The target is a DUF2203 domain-containing protein from Calditrichota.

Target sequence: MNYRHDKHFTIAEAIQSLYNHHSIIEKMQVLSQQLLSSGYDIRQHRSVPAKQTLPKEFTQLLDVIRKLESAGILVKDIEQGIVDFPHLRENGDEVYLCFKLGEELIQYWHSLDGGFISRQLLDQI

Starting nanobody, numbered sequentially along the chain: QVQLQESGGGLVQAGGSLRLSCAASGNISSIFFTGWYRQAPGKEREFVAAITRRGIIFYADSVKGRFTISRDNAKNTVYLQMNSLKPEDTAVYYCASGLPSYWGQGTQVTVSS

Predicted starting complex, target first:
């Protein structure tokens, strides 16, 4: 079996992890808005490994993304606050449990190669 | 604003049962789920169980088969039936709604050996 991810969450583990990290996801979104409002284009720096003076907010944004990803949470959209949790279905399929800021719980999933728009309700998982 | 009030906590011997209640009031149309979390001294608050608006139920692995969550929509109340209680279930139990945006004040459950 060759899974894309080493770590997988049960649905209960994903709910717990979301509880533990929800404020960090909110901070990620707030930091992205602060950078946008100051005119900083966060996309300009993602491929340039240079020693440069970076805004404090950009350094903080990288730190919160790293913390989420070290917990096994995949950041899919910084501005919208979309994250995925790798999960194994009972049939052995590897999928993503999907959460967006403003949603109440983890209610959706999609295939690894799908995306946010292809999400299905958990009662169909 | 949503207001949540827990009740039903107490002291019980190991192997016993308790039923917790969470009564919701206020702008309850904004509640998509109600859940139970617990916090033991010196530990992080942990997820226990939740029931969504559609009636989908989630349990933490540590309580599966022993705890049952249910809802009475007419009373805007969610229940947690706790059976086969163990000393490690000792905690303050919090009712929460949202993720989680609203909390009750908590109710103490103490399970003696």
């Amino acid at each position: 079996m060759n899974y894309r991810h080493d770590k997988h969450f049960t649905i209960a583990e994903a709910i717990q992890s979301l509880y533990n990290h929800h404020s960090i996801i909110e901070k990620m979104q707030v930091l992205s808005q602060q950078l946008l409002s100051s005119g900083y284009d966060i996309r300009q720096h993602r491929s340039v490994p240079a020693k440069q003076t970076l805004p404090k907010e950009f350094t903080q944004l990288l730190d919160v993304i790293r913390k989420l990803e070290s917990a096994g949470i995949l950041v899919k959209d910084i501005e919208q606050g979309i994250v995925d949790f790798p999960h194994l279905r009972e049939n052995g399929d590897e999928v993503y449990l999907c959460f967006k800021l403003g949603e109440e719980l983890i209610q959706y999933w999609h295939s690894l190669d799908g995306g946010f728009i292809s999400r299905q309700l958990l009662d169909q998982i | 604003q949503v207001q949540l009030q827990e009740s039903g906590g107490g002291l019980v011997q190991a192997g016993g049962s308790l039923r917790l209640s969470c009564a919701a009031s206020g702008n309850i149309s904004s509640i998509f789920f109600t859940g139970w979390y617990r916090q033991a001294p010196g530990k992080e608050r942990e997820f226990v169980a939740a029931i969504t608006r559609r009636g989908i139920i989630f349990y933490a692995d540590s309580v599966k088969g022993r705890f049952t969550i249910s809802r009475d929509n007419a009373k805007n109340t969610v229940y947690l039936q706790m059976n086969s209680l163990k000393p490690e279930d000792t905690a303050v139990y919090y009712c929460a709604s949202g993720l989680p945006s609203y909390w009750g004040q908590g109710t103490q459950v103490t399970v003696s050996s």

All structures and outcomes here are computed predictions, not experimental measurements.

The first trial alters the binder by F32D in CDR1 and Y59P in CDR2, where F32 rests on target E104 and Y59 grazes target A12. Its predicted grip on the target stays about as it was. Binder residues 32 and 33 gain backbone hydrogen bonds to E104, perhaps offset by binder F58 leaving target L105. The starting design remains the parent sequence.

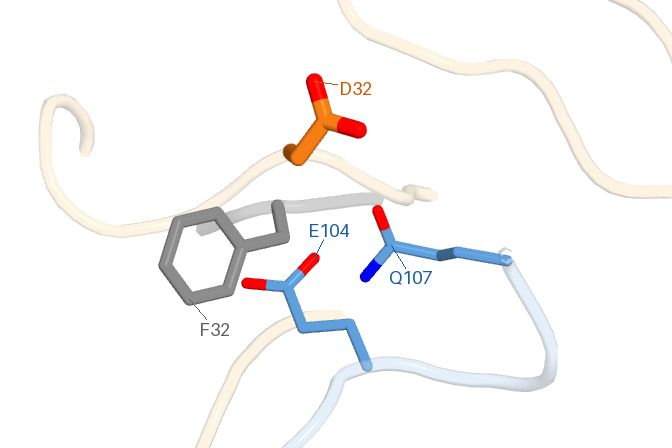
F32D beside target E104 and Q107, with the old side chain gray, the new one orange and target residues blue. Dashes in these pictures mark polar contacts in a single prediction; a bond that most other predictions lack is treated as absent in the text.

Next come F58Y in CDR2 and P100F in CDR3. F58 lies against target I11, I15, L105 and L122, and P100 against target Y19. Should the binder carry both changes, its affinity is predicted to rise sharply. Y58 keeps that patch except L122, while F100 spreads across target L18, Y19 and H22. Covering more of this helix with a ring is a likely benefit, though neither change is tested alone. Both enter the parent sequence.

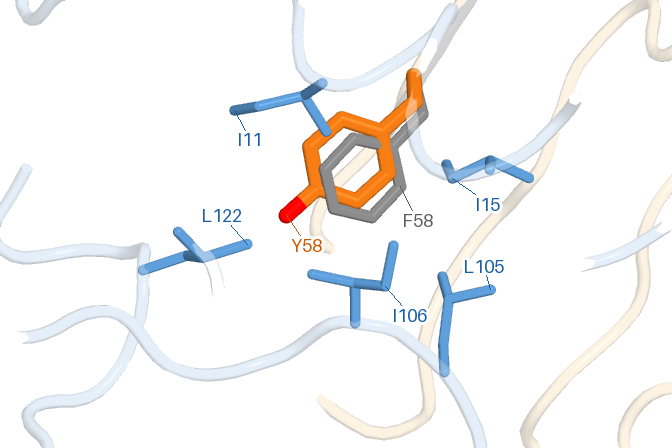
F58Y among target I11, I15, L105, I106 and L122.

The third trial pairs F33W, at a CDR1 residue touching target E104 and L105, with Y58F on the hydrophobic patch. This variant is expected to bind less tightly than the parent sequence. W33 reaches target I15, I106 and L122 and hydrogen-bonds to the I106 backbone, but leaves E104, while binder F58 loses I15 and L105. The bulky indole may be competing with its neighbor for the same surface.

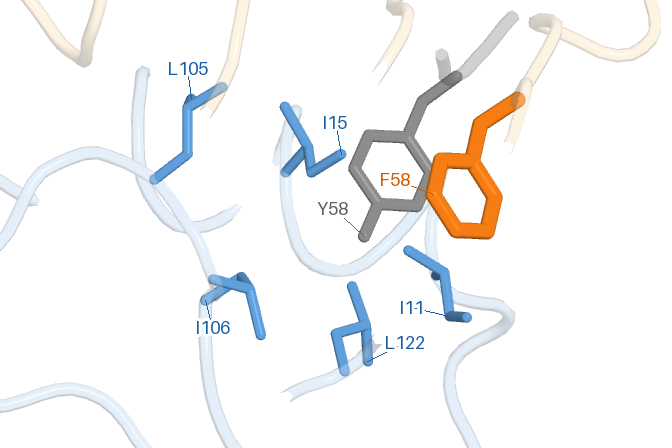
Y58F with target I11, I15, L105, I106 and L122.

F33Y and F100Y add hydroxyls to the rings lying on target E104 and L105 and on target L18, Y19 and H22, respectively. After these changes, the computed affinity is higher. Both rings keep their packing, Y33 gains a backbone hydrogen bond to E104, and Y100 bonds to the backbone of Y19. Binder R54 also settles on target L121. Either tyrosine could be helping, and both are carried forward.

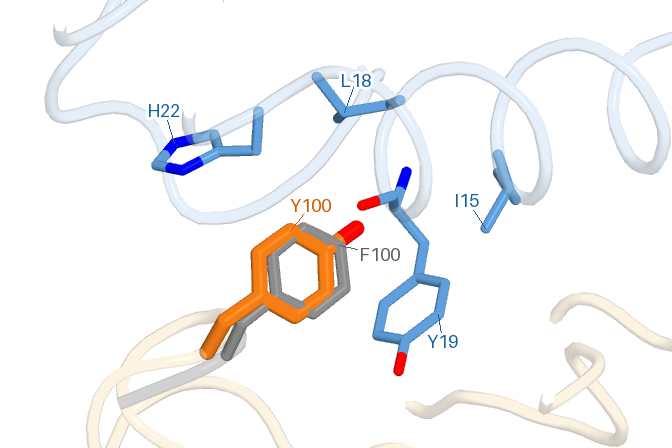
F100Y against target I15, L18, Y19 and H22.

The fifth trial makes F32L, where the ring now only brushes target E104, and Y100G, at the tyrosine on the target helix. The modeled interface is plausibly far less stable. L32 does contact E104, but G100 makes no lasting contact, and binder R53, R54 and L99 each lose an interaction. Glycine probably costs both the ring's buried surface and some rigidity in CDR3.

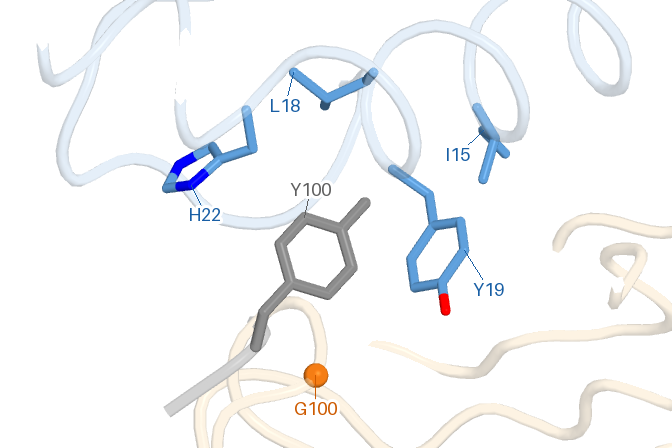
Y100G with target I15, L18, Y19 and H22.

What is modeled next is Y58F with L99Y in CDR3. In the parent sequence, Y58 now hydrogen-bonds to the backbone of target I106, and binder L99 sits among target H22, F99 and L105. The pair appears to impair predicted binding severely. F58 loses that bond, along with target I15 and L105. Binder Y99 bonds to H22 but shifts from L105 toward target L101, G102 and E103. Both residues thus leave L105, which may be the main cost.

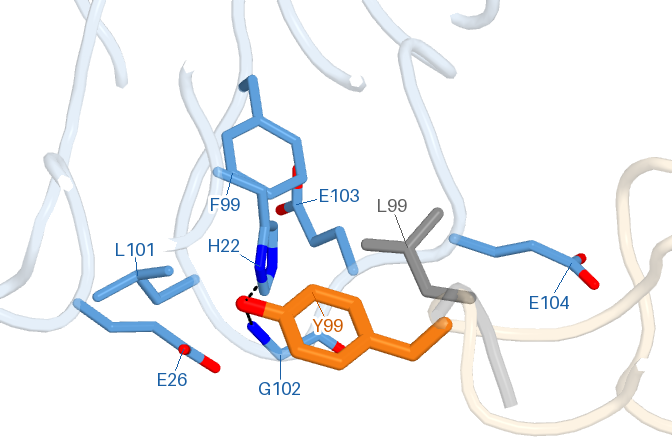
Binder L99Y near target H22, F99, L101, G102 and E103.

The binder is then altered by Y58K and Y100I, replacing the rings on target I11, I15 and L105 and on target L18, Y19 and H22. Its predicted grip is thereby greatly loosened. The variant cannot be placed reliably, so there are no new contacts to interpret. Lysine would bring a charge into a hydrophobic patch, and isoleucine would probably cover less of the helix.

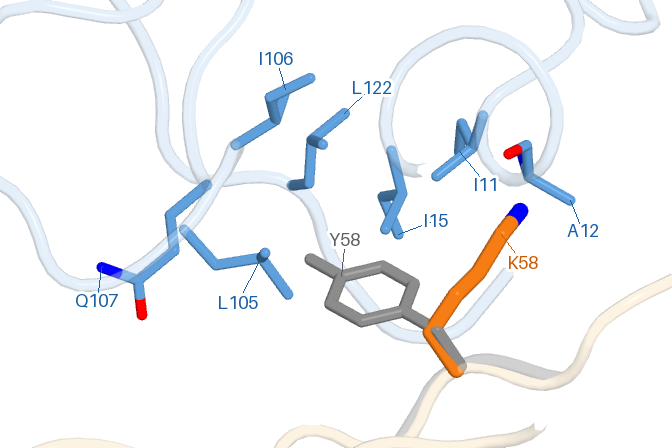
Y58K, laid onto the earlier design's pose, near target I11, I15, L105, I106 and L122.

In the eighth trial, F32V replaces the ring grazing target E104, and I56F replaces a CDR2 residue resting on target L121. Should the binder carry these, its affinity is expected to fall. V32 meets E104 and F56 lies on target D123, but binder R53 and Y58 lose their hydrogen bonds, and binder D61 approaches the like-charged target E13. These scattered effects suggest a shift in how the binder sits, which cannot be assigned to either change.

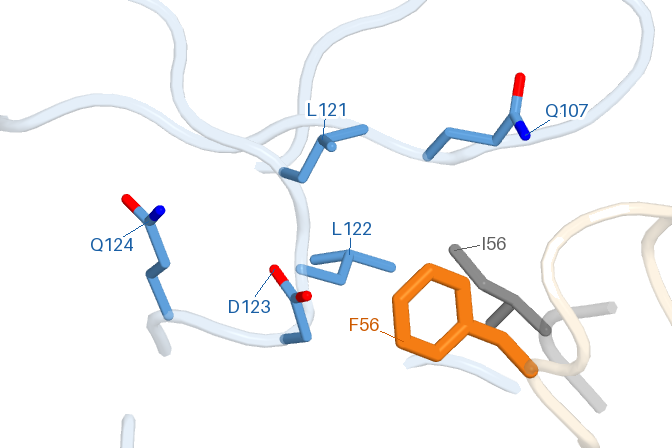
I56F beside target Q107, L121, L122 and D123.

Y33R and T52S come next. Y33 lies on target E104 and L105, while T52 in CDR2 skims those residues and target Q107. By prediction, this variant should bind much less tightly than the parent sequence. R33 forms a salt bridge with E104 but gives up L105, S52 only brushes Q107, and binder L99 loses target H22 and L105. An ion pair apparently cannot repay the lost nonpolar packing.

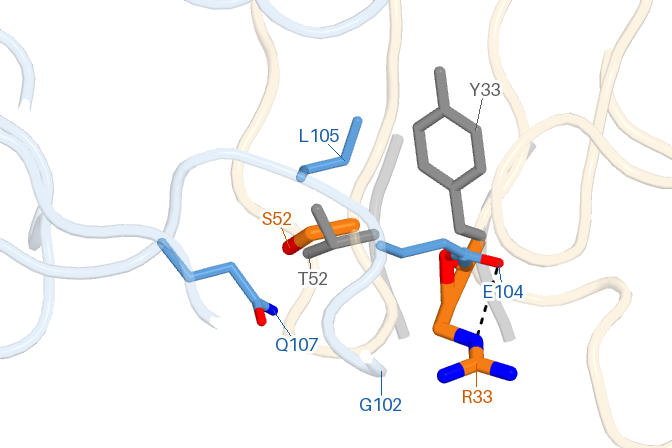
Y33R and T52S with target G102, E104, L105 and Q107.

The tenth trial combines T52V, at that same loosely engaged threonine, with Y100F, at the ring bonded to the backbone of target Y19. After these changes, the predicted affinity is higher. V52 fits against target E104, L105 and Q107, while F100 keeps its helix packing without the hydrogen bond. Valine has a methyl where threonine has a hydroxyl, which probably suits L105 while adding little bulk. Both changes join the parent sequence.

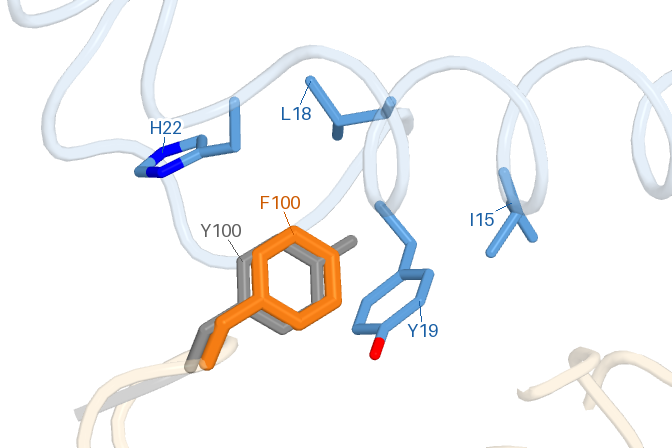
Y100F against target I15, L18, Y19 and H22.

Y59F and F100Y then modify the ring grazing target A12 and the ring covering target L18, Y19 and H22. The modeled interface is plausibly as stable as before. F59 stays peripheral, and Y100 recovers its bond to the Y19 backbone. That hydroxyl therefore seems to matter little, hinting that the changes at binder positions 33 and 52 contributed more to the earlier gains. The parent sequence keeps Y59 and F100.

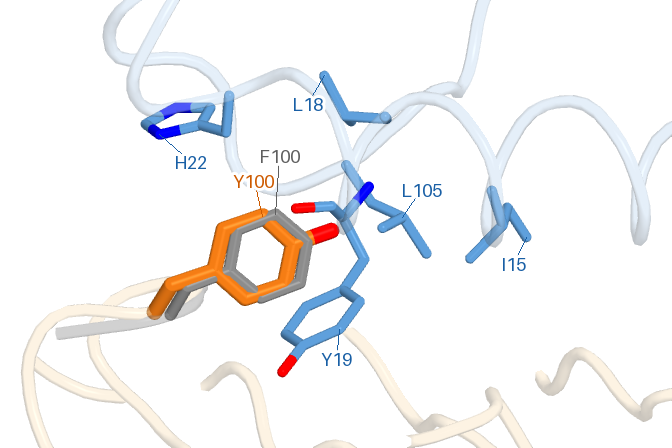
F100Y with target I15, L18, Y19, H22 and L105.

The twelfth trial models V52E and L99F, where V52 touches target E104, L105 and Q107 and binder L99 touches target F99 and L105. Together they appear to impair predicted binding greatly. No dependable arrangement of the complex emerges, so contacts cannot explain the result. Repulsion between the new glutamate and target E104 is one possibility, and crowding by the new ring is another.

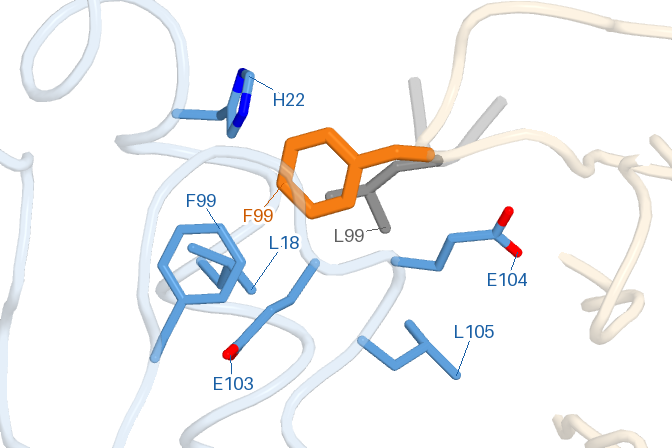
Binder L99F near target L18, H22, F99, E104 and L105.

Next the binder is altered by Y33F, at the ring on target E104 and L105, and R54K, at the CDR2 arginine on target L121. Its computed grip is much loosened. F33 loses L105 and the backbone hydrogen bond to E104, and K54 scarcely reaches L121. Although both changes are conservative, tyrosine may seat the ring better, and lysine lacks arginine's reach and flat guanidinium group.

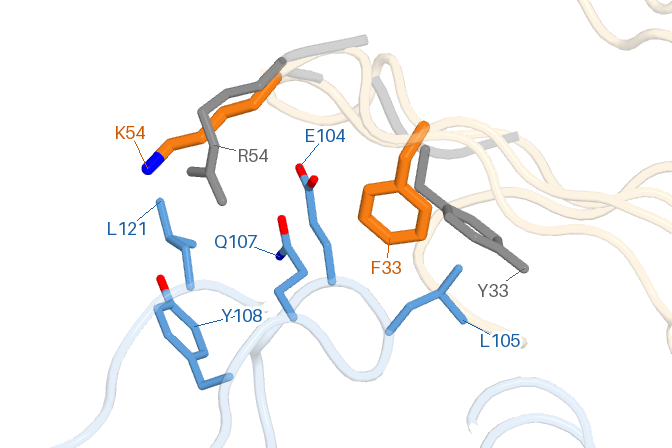
Y33F and R54K with target E104, L105, Q107 and L121.

The fourteenth trial brings F32K, at the ring skimming target E104, and I56F, at an isoleucine now resting on target D123. Should the binder carry both, its affinity is predicted to rise. K32 lies against E104 and F56 covers target L122 as well as D123, although binder Y33 loses its backbone hydrogen bond. Lysine plausibly suits its acidic neighbor, though no salt bridge appears. I56F was part of a losing pair earlier, so either K32 supplies the gain or the ring's value depends on its surroundings. Both enter the parent sequence.

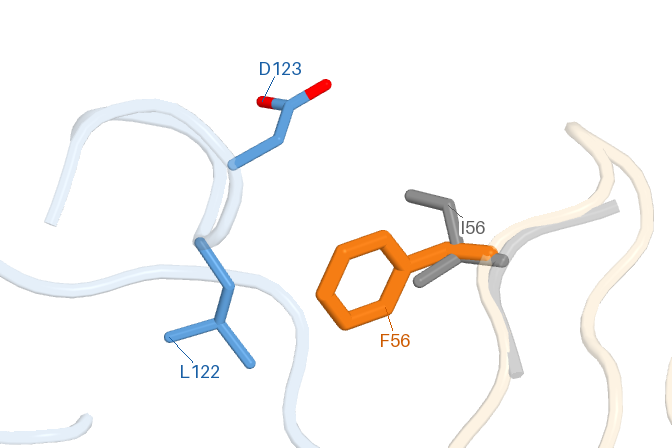
I56F beside target L122 and D123.

R54G and Y58G follow. R54 now hydrogen-bonds to target Q107, leans on L121 and forms a salt bridge with D123, while Y58 covers target I11, I15, L105 and L122 and bonds to the I106 backbone. This variant is expected to bind far less tightly than the parent sequence. Neither glycine holds a contact, and binder V52 and R53 lose interactions with target E104. CDR2 probably needs at least one of these side chains to stay seated.

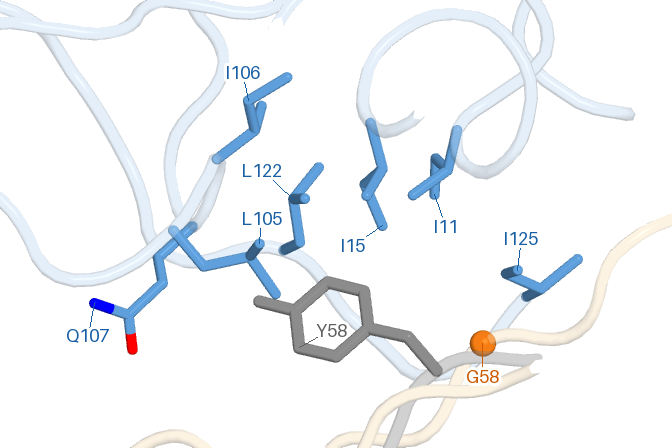
Y58G among target I11, I15, L105, I106 and L122.

The sixteenth trial makes V52D, at the valine on target E104, L105 and Q107, and R54I, at the arginine paired with target D123. Afterward, the computed affinity is much lower. D52 only grazes Q107, I54 finds no steady partner, and binder R53 loses its backbone bond to E104. An acid beside E104 and the missing salt bridge are both plausible costs.

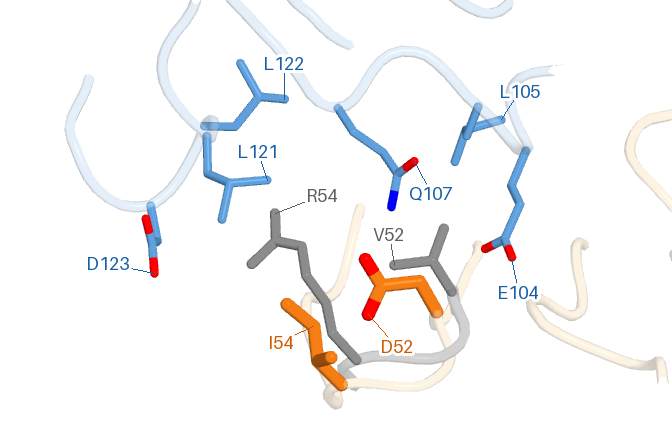
V52D and R54I with target E104, L105, Q107, L121 and D123.

R54D and L99F change that same arginine and the leucine among target H22, F99 and L105. The modeled interface is plausibly far less stable. D54 merely brushes target Q107 and may be repelled by target D123. The binder's new F99 reaches target L18, E26 and L101 but leaves L105, as tyrosine did at this position. Its wider contact does not rescue the pair, and its own effect remains uncertain.

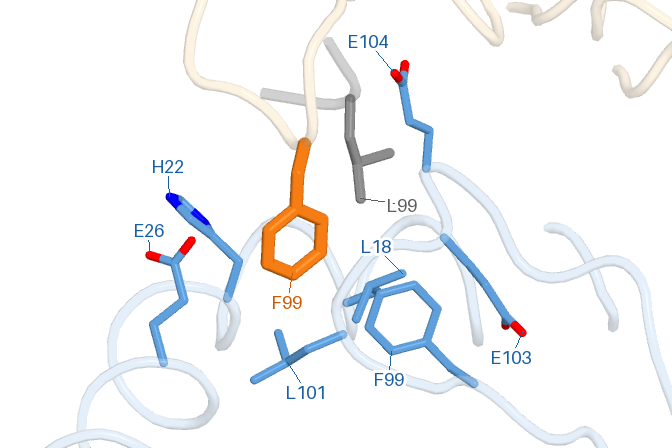
Binder L99F near target L18, H22, E26, F99 and L101.

What is modeled in the eighteenth trial is V52L with R54Y, replacing the residues on target E104, L105 and Q107 and on target Q107, L121 and D123. The pair appears to impair predicted binding strongly. L52 keeps L105 and Q107 but loses E104, Y54 only skims Q107, and binder R53 and Y58 lose their hydrogen bonds. Besides removing the salt bridge, the changes may push CDR2 out of place.

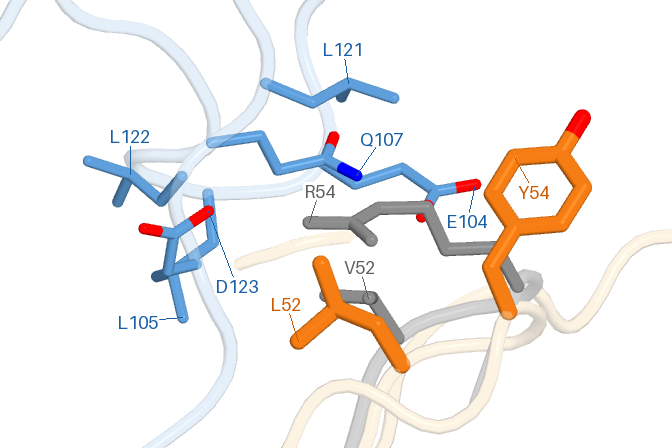
V52L and R54Y with target E104, L105, Q107, L121 and D123.

The best design overall is the parent sequence from the fourteenth trial, carrying F32K, F33Y, T52V, I56F, F58Y and P100F. It is predicted to bind far better than the starting nanobody, and its interface is modeled with confidence.

Final sequence: QVQLQESGGGLVQAGGSLRLSCAASGNISSIKYTGWYRQAPGKEREFVAAIVRRGFIYYADSVKGRFTISRDNAKNTVYLQMNSLKPEDTAVYYCASGLFSYWGQGTQVTVSS

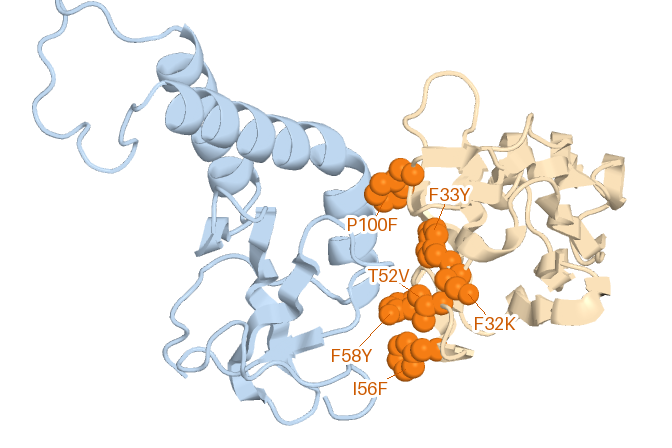
The final complex, with the target pale blue, the binder pale orange and side chains that differ from the start as orange spheres.

The predictions favor a binder that covers the target's helix at L18, Y19 and H22 and its hydrophobic patch at I11, I15, L105 and L122. That calls for phenylalanine or tyrosine at binder position 100, and tyrosine at 58, where it can also bond to the backbone of target I106. Around target L105, the favored binder residues are tyrosine at 33, a compact valine at 52 and leucine at 99. Binder R54 suits target Q107, L121 and D123, while binder K32 and F56 are favored as a pair. The framework's Y37, R45, F47 and W103 also meet the helix, but none is varied.

The predictions argue against glycine at the contact positions, acids at binder 52 or 54, charged replacements for the rings at 33 or 58, and bulkier residues at 33, 52 or 99, even when these reach more of the target. Every variant lacking R54 is also predicted to bind far less well. Because all the changes come in pairs, each preference at a single position remains an inference.